Q: The target is a bacterial ABM domain-containing protein: MILAFIKMNVRPEKRKELLQTFQSIVPQMRTEKGCVDSQFYQNAEDENDVFLVEKWETQKTLDDHLLSHRFKVLMGAVSLLSRPPEITIHTVSQSSGLEPGIPTTQVGIQDLSI
The starting antibody Fv, numbered sequentially along each chain, is: VH: QVQLVQSGAEVKKPGSSVKVSCKASGGSFIYISYSWVRQAPGQGLEWMGWIFLVDGKTNYAQKFQGRVIITADESSNTAYMELNSLKSEDTAVYYCAKKPIFPVIVGGKRQNDDRFIWGQGTMVTVSS VL: DIVLTQTPLSLPVSLGDQASISCRSSQSLLDSDGETYLHWYLQKPGQSPKLLIYKVSNRASGVPDRFSGSGSGTDFTLKISRVEAEDLGVYFCSQDRWMGPITFGAGTKLELK

A: All structures and binding outcomes here are computational predictions, with no experiments behind them.

Q: True or false: the heavy-chain p.Gly107Asn mutant is predicted to bind less tightly than the starting antibody.

A: False; it is predicted to bind far more tightly. In CDR-H3, glycine only grazes target Ile89. Asparagine makes a backbone hydrogen bond there and also bonds to target Thr91, including its backbone. Extending the loop's pairing with this strand probably outweighs small packing losses elsewhere. This mutant becomes the parent sequence.

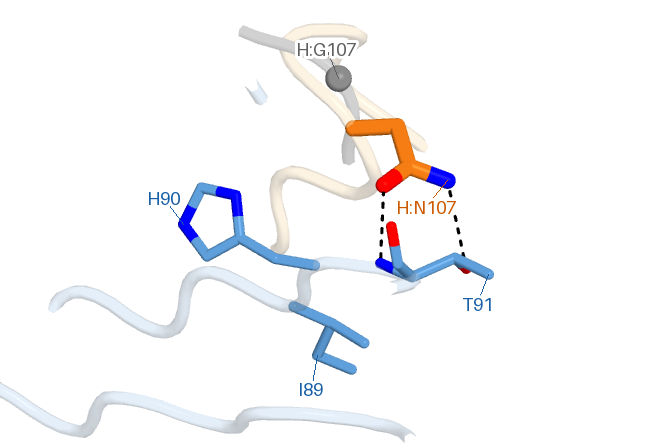
Heavy-chain p.Gly107Asn beside target Ile89, His90 and Thr91, with the old side chain gray, the new one orange and target residues blue. Here and below, any dashes link polar atoms that lie close in one sampled model; the text counts only contacts that most of the models share.

Q: Is the predicted effect of light-chain p.Ser32Thr on affinity positive, negative, or null?

A: Roughly null. This CDR-L1 serine just brushes target Ser82 and Arg83. Threonine keeps a hydroxyl and hydrogen-bonds to Arg83, but without a clear benefit, so serine stays.

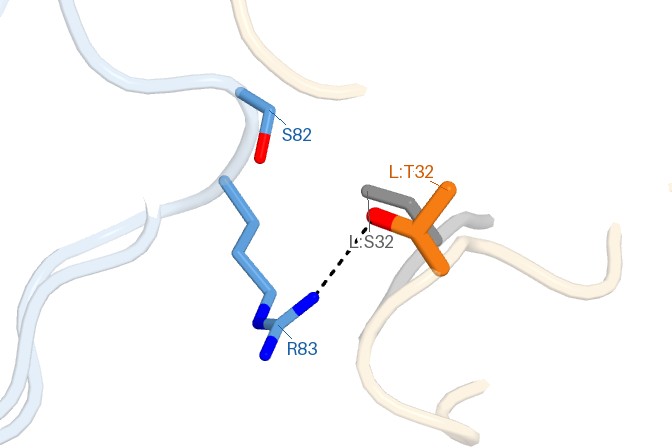
Light-chain p.Ser32Thr with target Ser82 and Arg83.

Q: Tell me what light-chain p.Ser32Ile does to predicted affinity.

A: Lowers it. Isoleucine lies against target Arg83 without hydrogen bonding. Given the threonine result, a small polar side chain seems to suit this spot better than a larger hydrophobic one. The parent sequence stands.

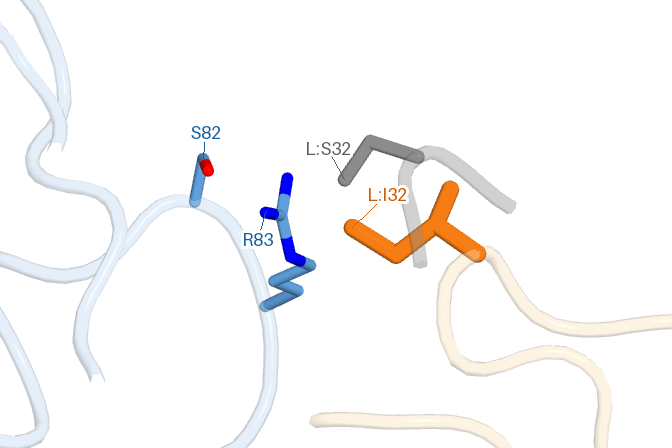
Light-chain p.Ser32Ile with target Ser82 and Arg83.

Q: True or false: heavy-chain p.Ile101Lys weakens predicted binding relative to the parent sequence.

A: True. The CDR-H3 isoleucine rests on Val78 in a target helix, whereas lysine finds no lasting partner. Heavy-chain Tyr31 also loses its hold on target Leu66 and Met75. A charge is probably a poor match for this hydrophobic patch, and the swap is dropped.

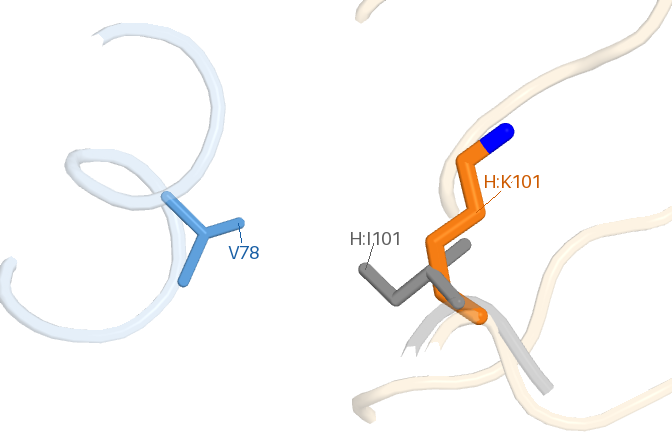
Heavy-chain p.Ile101Lys with target Val78.

Q: Is light-chain p.Trp98Asp positive, negative, or null for modelled affinity?

A: Strongly negative. The CDR-L3 tryptophan covers target Val78, Ser82, Arg83 and Pro84 and hydrogen-bonds to the backbone of Leu81. Aspartate manages only a faint contact with Ser82, and other contacts with target Ser79 and Arg83 disappear. A short acid apparently cannot replace that broad ring, so tryptophan stays.

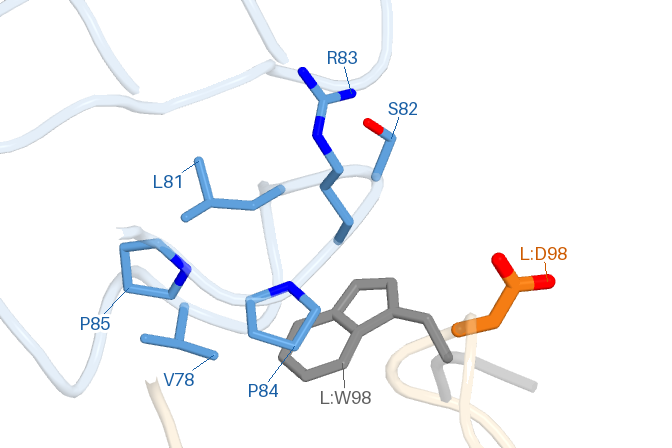
Light-chain p.Trp98Asp with target Val78 and Leu81 through Pro85.

Q: What do heavy-chain p.Tyr31Glu and p.Val54His, together with light-chain p.Met99Gln, do to predicted affinity?

A: They lower it sharply. In CDR-H1, Tyr31 hydrogen-bonds to the backbone of target Leu66 and sits against Phe71 and Met75; glutamate keeps none of this. Histidine in CDR-H2 retains valine's contact with target Met75, and glutamine in CDR-L3 stays on target Ser79, adding a hydrogen bond. Losing tyrosine is the likeliest cause, though the swaps are not separated. None is kept.

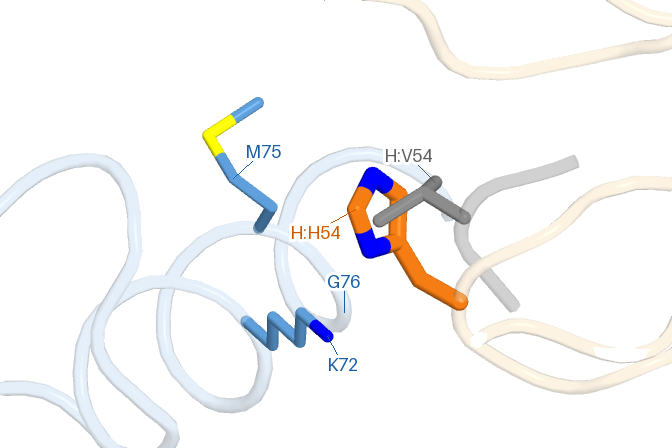
Heavy-chain p.Val54His with target Lys72, Met75 and Gly76.

Q: True or false: combining heavy-chain p.Phe102Ile with light-chain p.Ser32Thr and p.Tyr37Asn is expected to loosen binding.

A: True. In CDR-H3, isoleucine keeps phenylalanine's contacts with target Pro85 and Ile87 but misses Met75. In CDR-L1, asparagine loses tyrosine's slight touch on target Pro84, while threonine, like serine, only skims target Ser82 and Arg83. Threonine was neutral alone, so suspicion falls on the two lost rings. The parent sequence is unchanged.

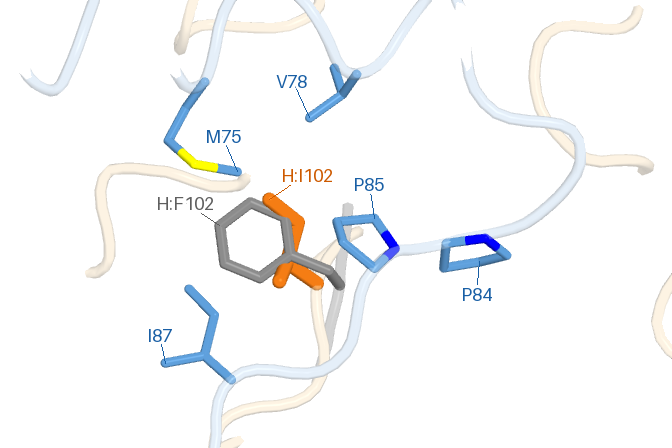
Heavy-chain p.Phe102Ile with target Met75, Pro85 and Ile87.

Q: Is the computed effect of heavy-chain p.Pro103Lys plus p.Val104Leu positive, negative, or null?

A: Strongly positive. In CDR-H3, proline makes only glancing contacts with target Pro84 through Ile87. Lysine forms backbone hydrogen bonds with Pro85 and Ile87 and lies along Glu86, plausibly helped by the backbone NH that proline lacks. Leucine keeps valine's contact with target Ile87 and also reaches Ile89. Either swap may contribute, and both enter the parent sequence.

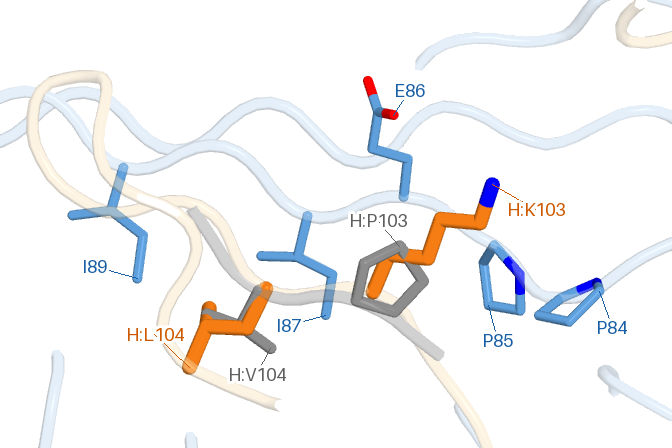
Heavy-chain p.Pro103Lys and p.Val104Leu with target Pro84 through Ile87, and Ile89.

Q: Tell me what heavy-chain p.Tyr31Gln does to expected affinity.

A: Lowers it. Tyrosine now touches target Phe71, Lys72 and Met75 while bonding to the Leu66 backbone. Glutamine merely grazes Phe71. Since neutral glutamine loses these contacts much as glutamate did, the ring and its hydroxyl probably matter more than charge. Tyrosine stays.

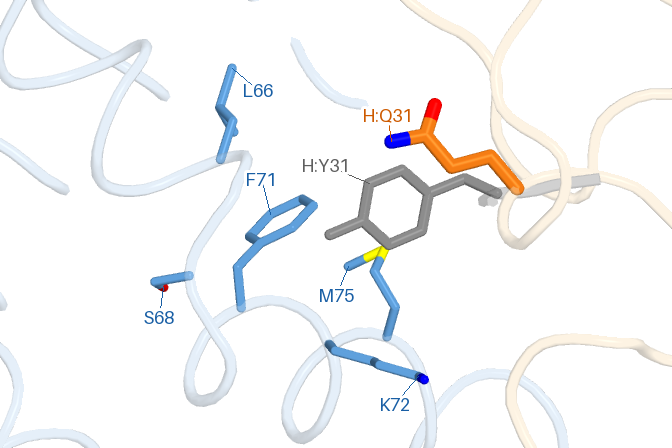
Heavy-chain p.Tyr31Gln with target Leu66, Phe71, Lys72 and Met75.

Q: True or false: heavy-chain p.Phe102Ser with light-chain p.Trp98Tyr is predicted to bind less tightly than the parent sequence.

A: True. Serine keeps target Pro85 but gives up phenylalanine's contacts with Met75 and Ile87. Tyrosine covers much of tryptophan's footprint and retains a hydrogen bond to the target Val78 backbone, but loses the one to Leu81. Either loss could be responsible, and neither swap is kept.

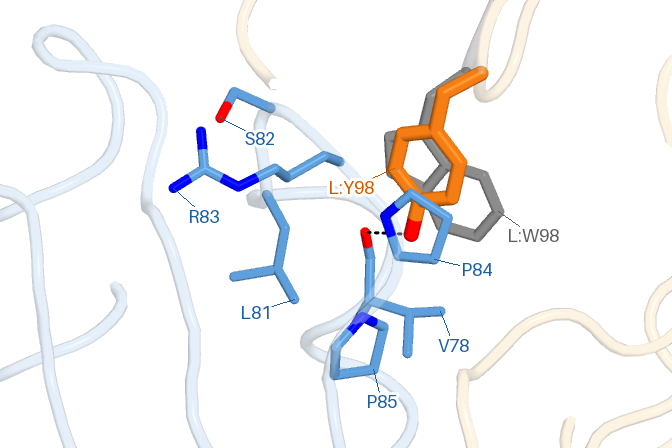
Light-chain p.Trp98Tyr with target Val78 and Leu81 through Pro85.

Q: Are heavy-chain p.Ile30Val, p.Asp55Asn and p.Ile105Tyr together positive, negative, or null for predicted affinity?

A: Positive. Valine in CDR-H1 keeps isoleucine's contact with target Lys72. In CDR-H2, aspartate hardly meets target Gly76, while asparagine settles against it and hydrogen-bonds to its backbone. Tyrosine in CDR-H3 preserves the backbone bonds to target Ile87 and Ile89 and the contact with Thr88, but loses Glu86. Asparagine's amide can donate a hydrogen bond where aspartate cannot, a plausible but unisolated source of the gain. All three join the parent sequence.

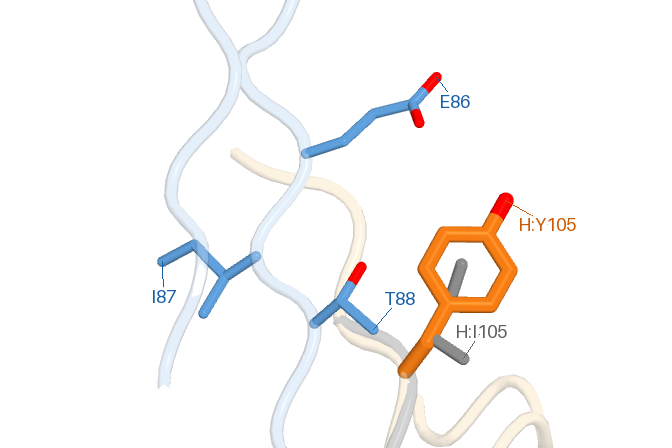
Heavy-chain p.Ile105Tyr with target Glu86, Ile87 and Thr88.

Q: What does heavy-chain p.Tyr105Arg do to modelled affinity?

A: Leaves it about the same. Arginine loses the contact with target Thr88 but keeps the backbone bonds to Ile87 and Ile89, as isoleucine and tyrosine do. This position seems to work mainly through its backbone. The parent sequence keeps tyrosine.

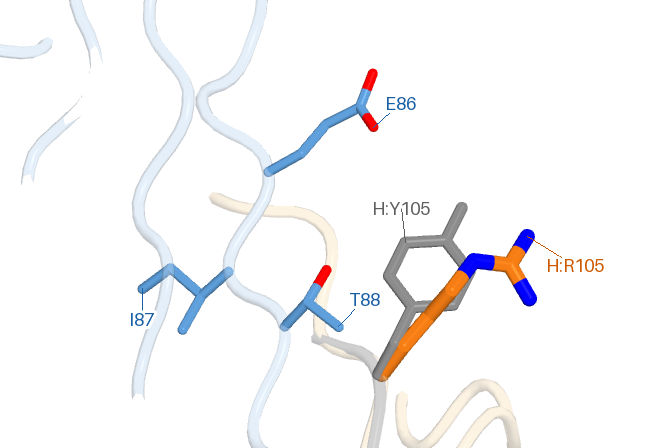
Heavy-chain p.Tyr105Arg with target Glu86, Ile87 and Thr88.

Q: True or false: reverting two positions, with heavy-chain p.Lys103Pro and p.Asn107Gly, weakens predicted binding.

A: True, and by a lot. Proline loses lysine's backbone bonds to target Pro85 and Ile87. Glycine keeps the bond to target Ile89 but not those to Thr91. Heavy-chain Phe102 also slips off target Met75. The strand pairing appears to fray at both ends, and neither reversion is kept.

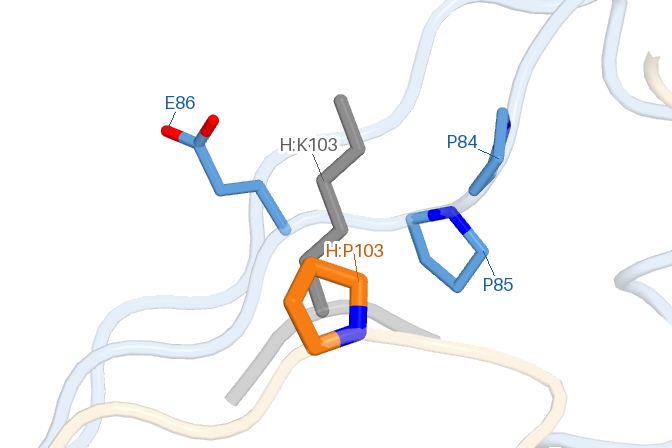
Heavy-chain p.Lys103Pro with target Pro84, Pro85 and Glu86.

Q: Is the predicted effect of heavy-chain p.Phe102Tyr and p.Lys103Pro with light-chain p.Asp33Asn positive, negative, or null?

A: Strongly negative. Tyrosine keeps phenylalanine's contacts, and the CDR-L1 asparagine stays against target Arg83, though without aspartate's charge. Light-chain Ser32 loses a backbone hydrogen bond to that arginine. Proline bonds to target Ile87 this time but again not to Pro85, making it a recurring suspect, though not an isolated one. The parent sequence stands.

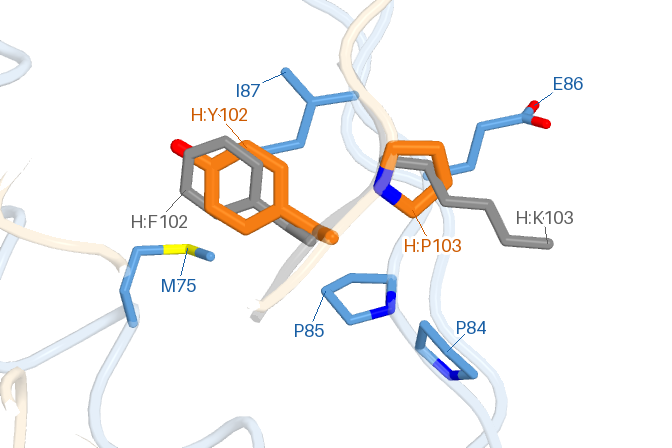
Heavy-chain p.Phe102Tyr and p.Lys103Pro with target Met75 and Pro84 through Ile87.

Q: Tell me what heavy-chain p.Asn55Arg, p.Lys103Arg and p.Val106Gly do to computed affinity.

A: They lower it greatly. Arg55 still touches target Gly76 but loses the hydrogen bond, and heavy-chain Val30 and Val54 lose their contacts with that helix. Gly106 gives up most of valine's contact with target Ile89. Arg103 preserves lysine's backbone bonds and adds a contact with target Pro84, so the other two swaps look more responsible. None is kept.

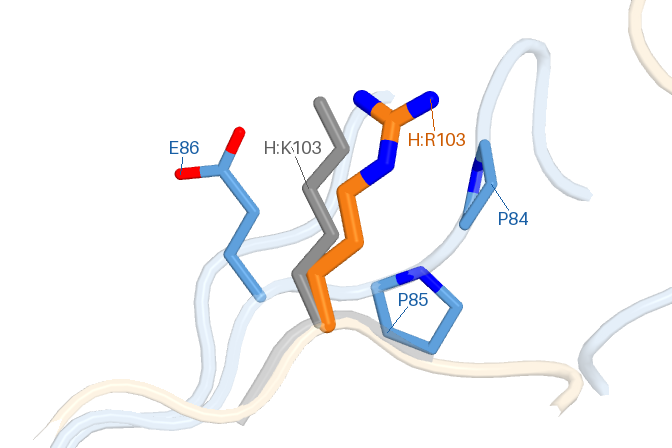
Heavy-chain p.Lys103Arg with target Pro84, Pro85 and Glu86.

Q: Which design comes out best overall?

A: The parent sequence carrying heavy-chain p.Ile30Val, p.Asp55Asn, p.Pro103Lys, p.Val104Leu, p.Ile105Tyr and p.Gly107Asn, with the light chain unchanged. It is predicted to bind far better than the start, through a confidently modelled interface.
Its sequence is: VH: QVQLVQSGAEVKKPGSSVKVSCKASGGSFVYISYSWVRQAPGQGLEWMGWIFLVNGKTNYAQKFQGRVIITADESSNTAYMELNSLKSEDTAVYYCAKKPIFKLYVNGKRQNDDRFIWGQGTMVTVSS VL: DIVLTQTPLSLPVSLGDQASISCRSSQSLLDSDGETYLHWYLQKPGQSPKLLIYKVSNRASGVPDRFSGSGSGTDFTLKISRVEAEDLGVYFCSQDRWMGPITFGAGTKLELK

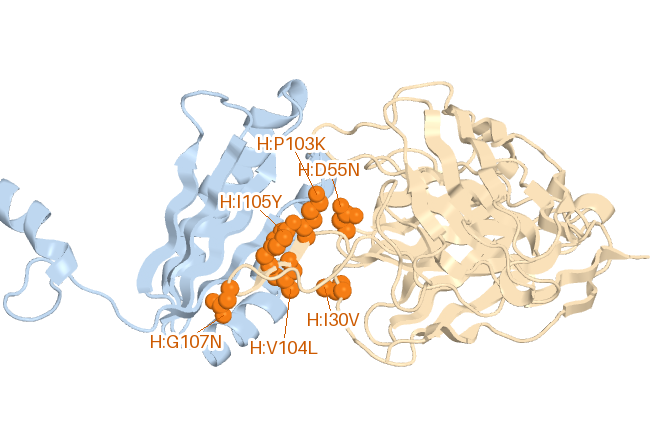
The final complex, with the target pale blue, the antibody pale orange and side chains that differ from the start as orange spheres.

Q: What does this target want from a binder?

A: The predictions favor a CDR-H3 that pairs with the target from Pro85 to Thr91 through heavy-chain positions 103, 105 and 107. Asparagine at 107 has the clearest individual support. Lysine at 103 offers a backbone NH, while 105 accepts tyrosine or arginine. Between them, hydrophobic heavy-chain Leu104 and Val106 cover target Ile87 and Ile89.

On the target's helical face, they favor aromatic heavy-chain Tyr31 and Phe102 around Met75, hydrophobic heavy-chain Ile101 on Val78, and probably a hydrogen-bond donor at heavy-chain 55 for Gly76. The target loop from Leu81 to Pro84 suits the broad ring of light-chain Trp98, with serine or threonine at light-chain 32.

They argue against trading those rings for smaller or charged side chains, a charge at heavy-chain 101 and hydrophobic bulk at light-chain 32. On evidence from combined swaps only, they also disfavor proline at heavy-chain 103 and glycine at heavy-chain 106.